The target is a DUF2442 domain-containing protein from Acetobacteraceae, and the sequence used may represent a single domain of it. Its binding site combines a partly hydrophobic surface of strands with neighboring loops and the C-terminal tail.

Target sequence: MKHHHFHVCGGQIWTPLFRGREKRIVLECSIGRVGFVTDTQQPADGIIYETVSDFQKWVMIHEAAAIQWD

Starting nanobody (VHH) sequence: QVQLQESGGGLVQPGGSLRLSCAASGFTSSIEMMYWVRQAPEKGLEWVSTILMSNGGTYYKDSVKGRFTVSRDNAKNTLYLQMNSLKPEDAAQYYCAAVEIPYGIQSNYRGQGTQVTVSS

The two are predicted to dock like this:
């Protein structure tokens, strides 16, 4: 089975394949960590942090897409 | 064409303040978010702060919380970063960025940057 790598970086909005599932808005990427918020949370709920690996798993599970930019 | 132009950088002593501005023009649809990133010499880009247009939420890197405030003037289409209690580690080229999603296609834009120098 082929391992898929893609870059997660600040400014991306990752949208799951199926409607009605929450989007992830990436604010920060640092070494090994991704800081993001969801489109369903309140501003006061704060930033969610995950490892890059866990974020990538979520992307794969939900077949999420974001358009990469410069 | 979308254009972002930063200004307001300069030289300041530790503990000082600066206000950065980012004039934005040429958007054809709603801006989804605007944010500030910075780059110090020999370092990668570092996220500083974001304002989301969907819910008005503002977010900050932990090291700048309480010192920096991001805001936007919709009438002037201008993003601001008020930087107080500046430290040597805040010295960097600061870039304004914006995201729009015309017709479901995400586009990201970034300005040329403005330099912030902090020295005693």
């Amino acid at each position: 089975m082929k391992h898929h790598h893609f870059h997660v970086c600040g400014g991306q909005i990752w949208t799951p394949l199926f409607r009605g599932r929450e989007k992830r808005i990436v604010l920060e990427c640092s070494i090994g960590r991704v800081g993001f918020v969801t489109d369903t949370q309140q501003p006061a709920d704060g930033i969610i942090y995950e490892t890059v690996s866990d974020f990538q798993k979520w992307v794969m599970i939900h077949e999420a897409a974001a358009i990469q930019w410069d | 064409q979308v254009q972002l132009q930063e200004s307001g950088g300069g030289l300041v002593q530790p503990g000082g303040s600066l206000r950065l501005s980012c004039a934005a023009s040429g958007f054809t649809s709603s801006i989804e978010m605007m944010y500030w990133v910075r780059q110090a010499p020999e370092k990668g880009l570092e996220w500083v702060s974001t304002i989301l247009m969907s819910n008005g939420g503002t977010y900050y890197k932990d090291s700048v919380k309480g010192r920096f405030t991001v805001s936007r003037d919709n009438a002037k289409n201008t993003l601001y970063l008020q930087m107080n209690s500046l430290k040597p580690e805040d010295a960097a080229q600061y870039y304004c960025a914006a995201v729009e999603i015309p017709y479901g296609i995400q586009s990201n834009y970034r300005g040329q940057g403005t330099q912030v120098t902090v020295s005693s």

Numbering is sequential along each chain and follows no antibody scheme. All structures are computed, so every effect on binding is a prediction, not a measurement.

Initially, binder Glu32, Met33 and Tyr35 in CDR1 together cover target Gly11, Ile13 and Ile25. Binder Trp47, Thr50 and Tyr59 meet the patch formed by target Leu27, Val37 and Ile47, and framework Lys61 forms a salt bridge with target Glu28. CDR3 reaches target Gly11, Ile13 and Trp69. All mutations are in the binder, and this starting sequence is the first working design.

## Candidate 1

Leu52Phe is predicted to impair binding. The CDR2 leucine only grazes target Ile25 and Val37, and with phenylalanine the binder cannot be placed reliably. The larger, rigid ring may fit this space poorly despite its hydrophobic character. Leu52 stays.

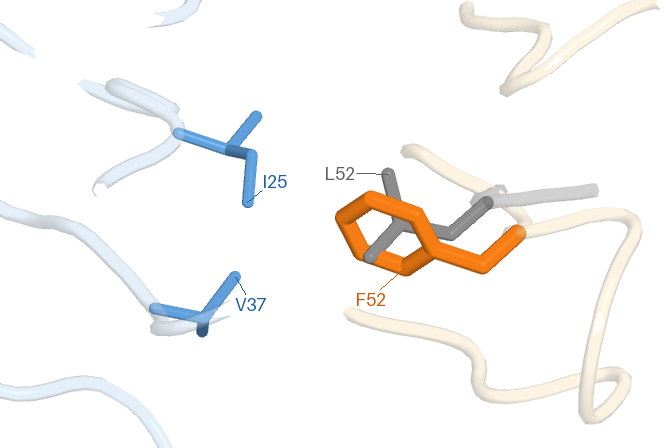
Leu52Phe is shown near target Ile25 and Val37, with the old side chain gray, the new one orange and target residues blue. Throughout, dashed lines are the polar contacts of just the one model drawn; some don't hold up in repeat predictions, and the text doesn't count them.

## Candidate 2

Leu52Ile+Tyr59Lys produces a large predicted loss. Binder Tyr59 in CDR2 lies across target Leu27, Val37 and Ile47, whereas the variant has no dependable bound model. A charged, flexible lysine probably suits that nonpolar patch badly, although its effect cannot be separated from the change at position 52.

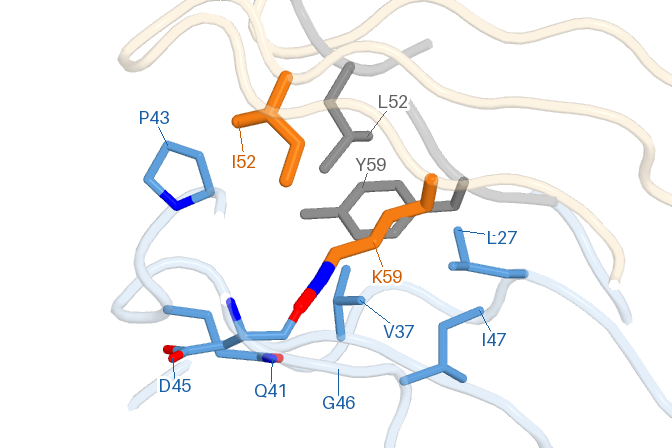
Leu52Ile+Tyr59Lys is shown with target residues including Leu27, Val37 and Ile47.

## Candidate 3

Tyr59Leu underperforms by a wide margin in silico. The binding geometry becomes uncertain, so the leucine's contacts are unknown. Hydrophobicity alone appears insufficient here: spanning target Leu27, Val37 and Ile47 may require the reach and flat face of tyrosine.

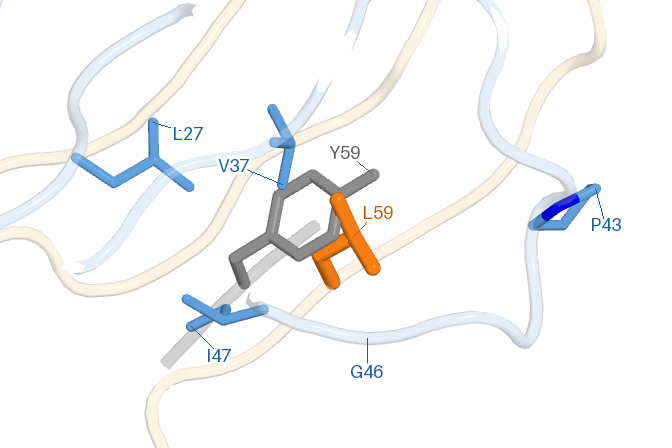
Tyr59Leu appears beside target Leu27, Val37, Pro43, Gly46 and Ile47.

## Candidate 4

With Leu52Val, predicted binding is essentially unchanged. Valine rests against target Ile25, replacing the leucine's marginal contacts with Ile25 and Val37, and binder Asn108 gains contact with target Gln68. Position 52 seems to accept a smaller aliphatic residue more readily than an aromatic one, but the mutation is not retained.

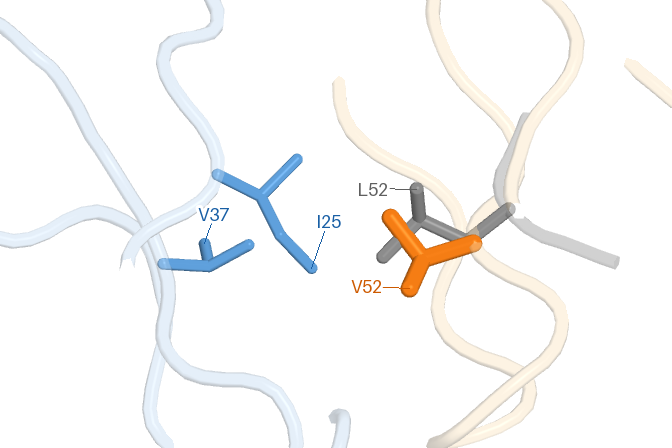
Leu52Val is drawn with target Ile25 and Val37.

## Candidate 5

Tyr59Phe+Gln106Met sharply reduces predicted binding. Phenylalanine keeps the ring but lacks the hydroxyl. Methionine removes the CDR3 amide that hydrogen-bonds to the backbone of target Gly11 and Ile13. Losing those bonds is a plausible cause, but the variant yields no trustworthy complex and neither mutation is tested alone.

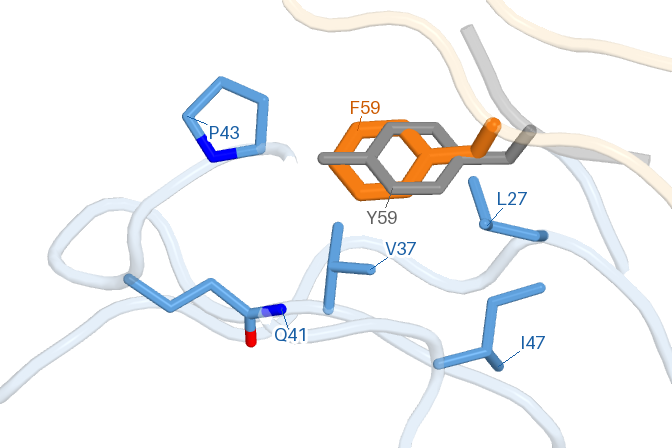
Tyr59Phe is shown among target Leu27, Val37, Gln41, Pro43 and Ile47.

## Candidate 6

Pro102Arg+Asn108Thr outperforms the working design in silico and replaces it. Neither residue at position 102 holds a stable contact, and Thr108 trades the asparagine's packing against target Trp69 for glancing contacts with Gly11 and Gln68.

Elsewhere in CDR3, Val99 now meets target Gly11 and Ile105 meets target Gln68. Binder Gln106 loses its bond to target Gly11 but gains a main-chain hydrogen bond with target Ile67. The pair may help indirectly, by settling the loop alongside the target's tail.

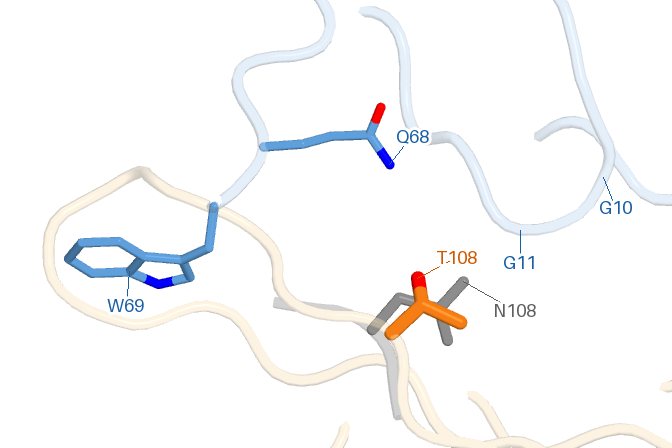
Asn108Thr appears with target Gly10, Gly11, Gln68 and Trp69.

## Candidate 7

Asn55Pro leaves predicted binding about the same. The CDR2 asparagine only brushes target Gln41 and Pro43 in the working design, while proline leans against target Asp39. This looks like an even exchange of peripheral contacts, and Asn55 is kept.

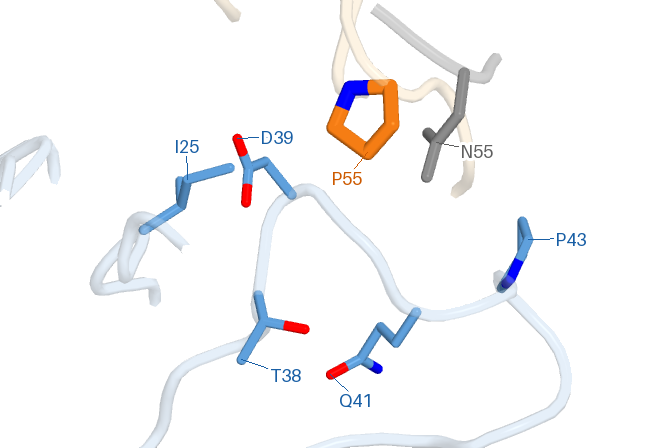
Asn55Pro is drawn near target residues including Asp39, Gln41 and Pro43.

## Candidate 8

Tyr35Asn makes the nanobody less likely to bind, by the model. The tyrosine lies against target Gly11, whose lack of a side chain lets a ring approach closely; the shorter asparagine makes no lasting contact. Binder Ile105 also leaves target Gln68, and binder Gln106 loses its main-chain bonds with target Ile67 and Trp69, though it gains packing against Ile67. Tyr35 may therefore support CDR3 as well.

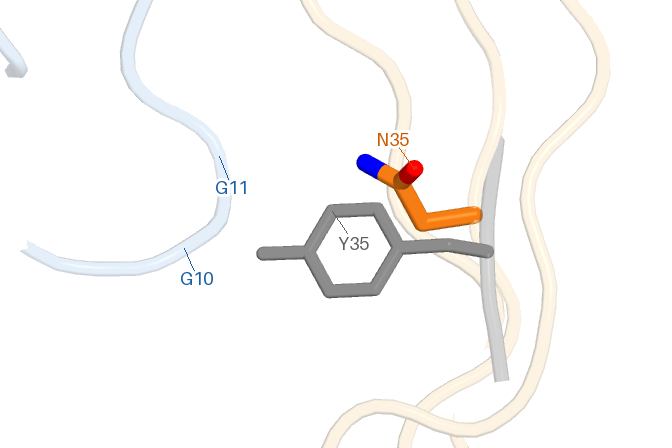
Tyr35Asn is shown beside target Gly10 and Gly11.

## Candidate 9

Thr50Ala+Val99Thr gives a predicted loss. Alanine in CDR2 retains little of the threonine's contact with target Leu27. In CDR3, Thr99 replaces the valine's packing against target Gly11 with a hydrogen bond to its backbone and contact with target Ile13. Meanwhile, binder Met33 loses target Ile13, and binder Ile105 loses target Ile67 and Gln68. The new bond apparently fails to offset the lost packing, and the pair is dropped.

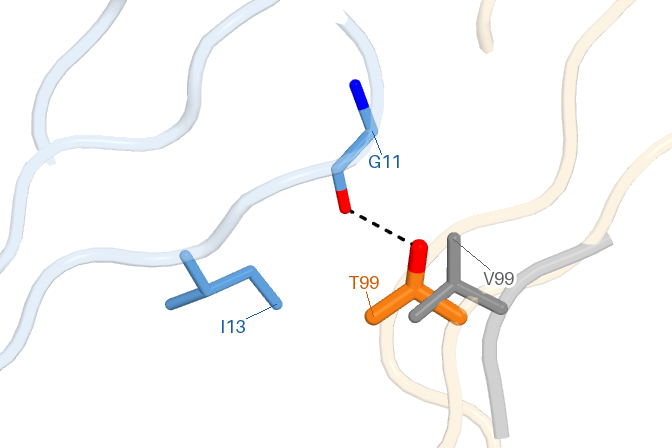
Val99Thr appears with target Gly11 and Ile13.

## Candidate 10

Glu32Gln+Ser107Thr is predicted to improve binding, and both mutations enter the working design. Gln32 in CDR1 contacts target Ile13 as the glutamate does. Thr107 in CDR3 gives up the serine's hydrogen bond to target Trp69 and only skims that residue. The contacts do not explain the gain, although removing a charge beside a nonpolar isoleucine could contribute.

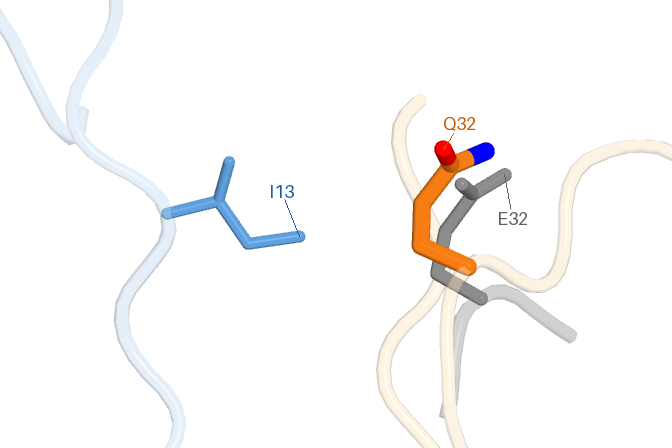
Glu32Gln is drawn next to target Ile13.

## Candidate 11

Tyr35Glu+Ile105Leu underperforms severely in silico. Glutamate scarcely reaches target Gly11, which the tyrosine covers, and binder Val99 loses that glycine too. Position 105 keeps target Trp69 but shifts from Gln68 to Ile67. Replacing the ring with a charge is a likely liability, consistent with Tyr35Asn, though the leucine may share responsibility.

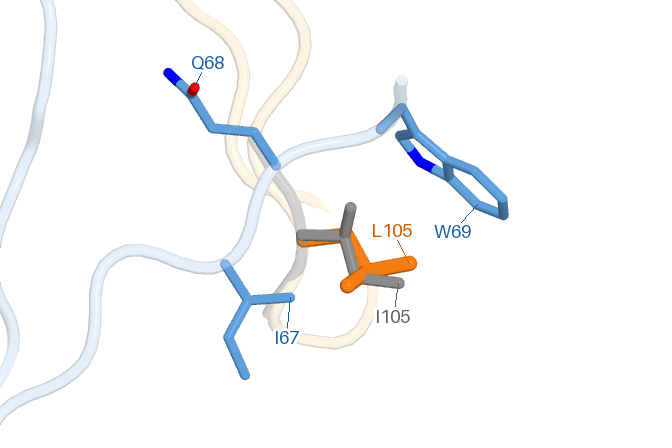
Ile105Leu is shown along target Ile67, Gln68 and Trp69.

## Candidate 12

Predicted binding is greatly reduced by Tyr59Arg. The tyrosine covers target Leu27, Val37, Gly46 and Ile47 in the working design, and no credible arrangement emerges with arginine. Its length and planar end group apparently cannot substitute for an uncharged aromatic ring on this patch.

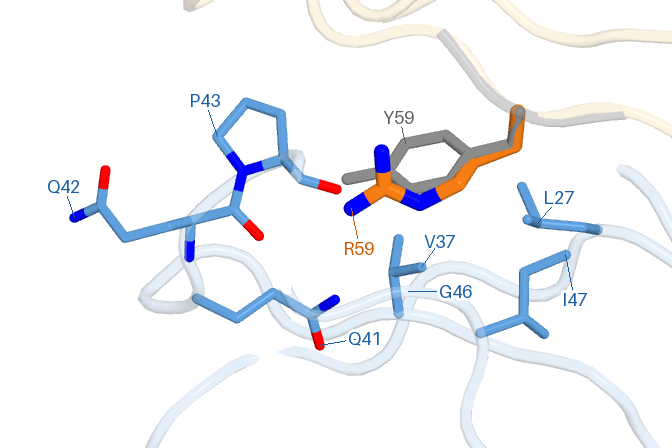
Tyr59Arg is overlaid on the earlier design's pose, near target residues including Leu27, Val37, Gly46 and Ile47.

## Candidate 13

Tyr35Pro+Tyr59Ile is far less likely to bind, by the model. The mutations remove the rings facing target Gly11 and the patch around target Leu27, leaving the binder's position unresolved. Isoleucine may fall short as leucine does at position 59, and proline could distort the binder's backbone, but their shares are unknown.

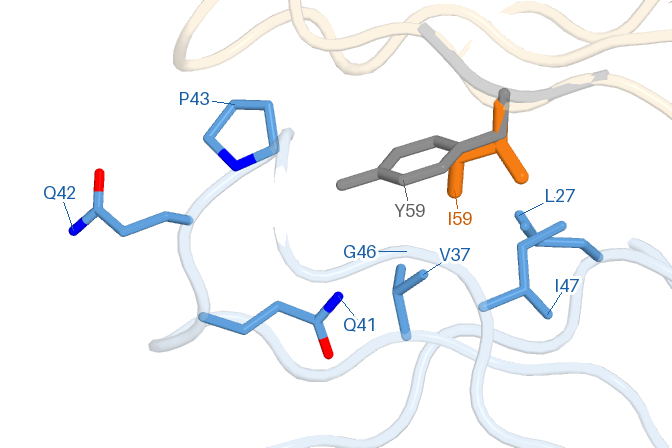
Tyr59Ile is superimposed on the earlier design's pose, with target residues including Leu27, Val37 and Ile47.

## Candidate 14

Met33Arg+Gln106Thr causes a large predicted loss. Binder Met33 nestles against target Gly11, Ile13 and Ile25, while binder Gln106 links the backbone of target Ile13 to the tail at Ile67 and Trp69. The variant's contacts cannot be assigned reliably. Arginine may bring charge into a nonpolar site, and threonine may be too short to maintain the link.

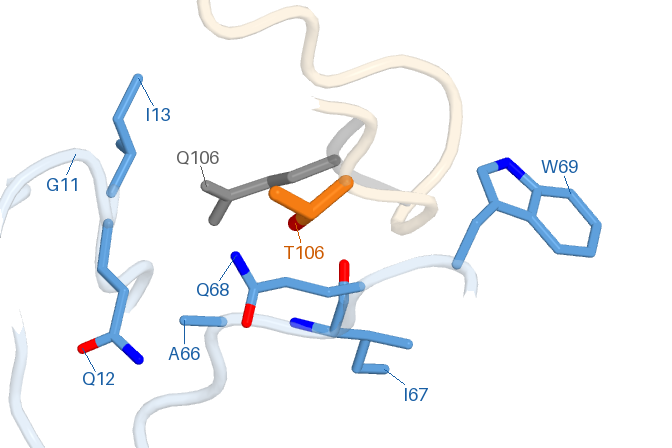
Gln106Thr is laid onto the earlier design's pose, among target residues including Gly11, Ile13, Ile67 and Trp69.

## Candidate 15

Ile105Gly yields a predicted gain and is carried forward. The CDR3 isoleucine sits against target Gln68 and Trp69, whereas glycine makes only faint contact with target Ile67 and Trp69. However, binder Arg102 gains a backbone hydrogen bond to target Trp69, and binder Gln106 regains its bond to the backbone of target Gly11.

Packing is lost between binder Val99 and target Gly11, and between binder Gln106 and target Ile13. Glycine's small size and flexibility may let the loop reach a hydrogen-bonding geometry that outweighs these losses.

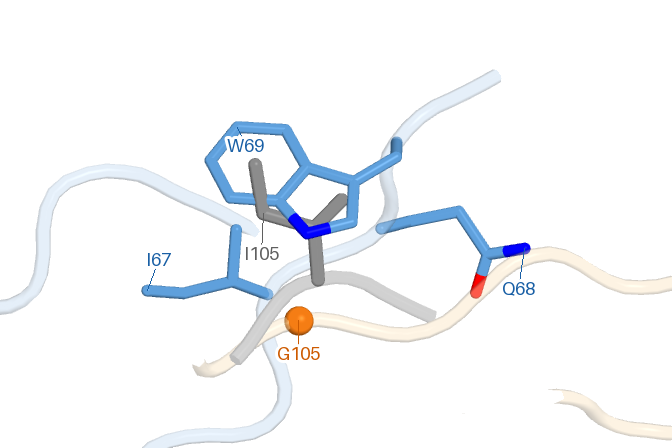
Ile105Gly appears beside target Ile67, Gln68 and Trp69.

## Candidate 16

Gln32Trp+Thr107Ala is predicted to impair binding severely. Position 32 moves from target Ile13 to Ile25 and Asp39, and alanine lacks the threonine's light contacts with target Gln68, Trp69 and Asp70. Binder Leu52 and Ile101 lose target Ile25 and Ile13, respectively, and the bond from binder Arg102 to target Trp69 disappears. The bulky indole may displace neighboring loops, though an effect of the alanine cannot be excluded.

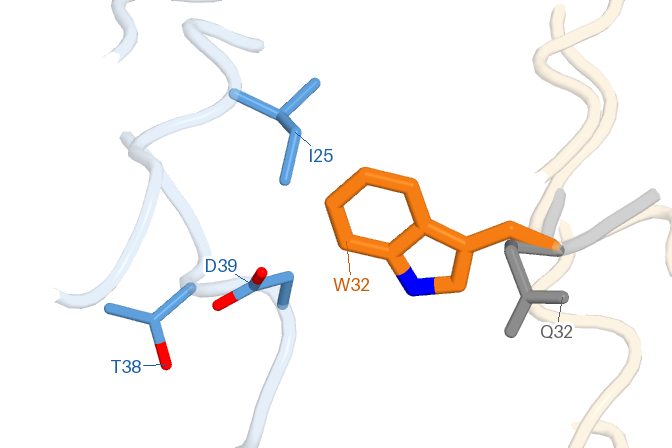
Gln32Trp is shown with target Ile25, Thr38 and Asp39, with the old binder overlaid on the new pose.

## Candidate 17

Gly105Ile+Thr108Ile underperforms the working design in silico. Ile108 engages target Gly11 and Trp69, where threonine only grazes target Gln68, but the restored Ile105 finds no stable partner. Target Ile13 gains contact with binder Gln106 and loses binder Met33. The hydrogen bonds that accompany Gly105 vanish, suggesting again that loop geometry matters more here than added hydrophobic bulk.

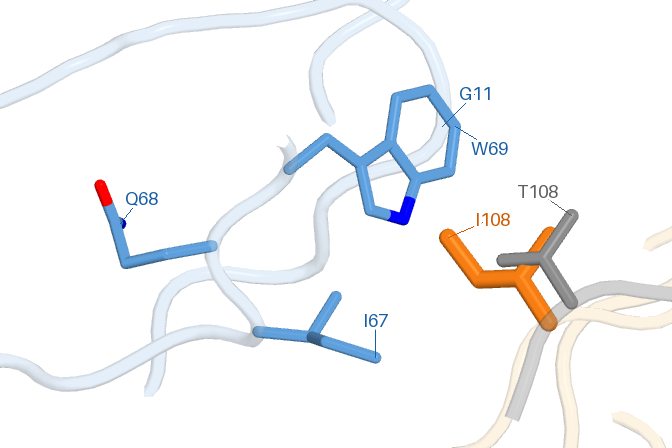
Thr108Ile is drawn with target Gly11, Ile67, Gln68 and Trp69.

## Overall result

The best design carries Glu32Gln+Pro102Arg+Ile105Gly+Ser107Thr+Asn108Thr. It far outperforms the starting nanobody in silico, and its interface is modeled with moderate confidence.

Final sequence: QVQLQESGGGLVQPGGSLRLSCAASGFTSSIQMMYWVRQAPEKGLEWVSTILMSNGGTYYKDSVKGRFTVSRDNAKNTLYLQMNSLKPEDAAQYYCAAVEIRYGGQTTYRGQGTQVTVSS

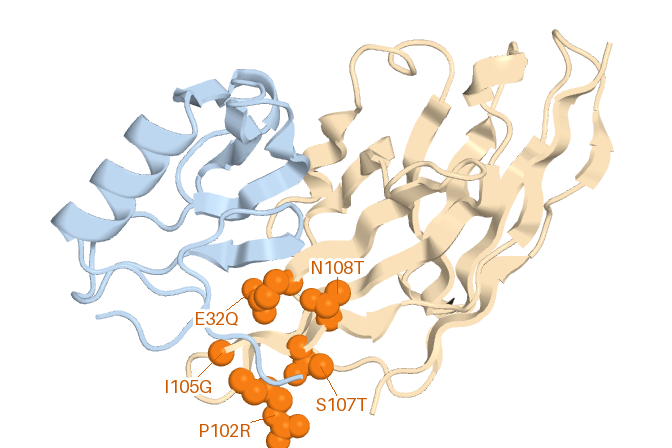
The final complex shows the target in pale blue, the binder in pale orange and side chains that differ from the start as orange spheres.

The predictions favor a binder that covers the target's hydrophobic strands and hydrogen-bonds along its tail. Binder Tyr59, supported by Trp47 and Thr50, covers the patch around target Leu27, beside the salt bridge from binder Lys61 to target Glu28. Around target Gly11 and Ile13, the favored binder residues are nonpolar Met33 and Ile101, aromatic Tyr35 and neutral Gln32. Binder position 52 accepts leucine or valine against target Ile25.

In CDR3, the model favors Gln106, whose amide reaches the backbone of target Gly11 and Ile13 while its main chain pairs with target Ile67 and Trp69. Glycine at binder position 105 appears to assist this arrangement and is the only substitution with an isolated predicted gain; the others are supported only as pairs. The predictions argue against charged or aliphatic replacements for Tyr59, loss of the Tyr35 ring and phenylalanine at position 52. Paired mutations also suggest avoiding charge at binder position 33, a bulky ring at 32 and replacement of Gln106.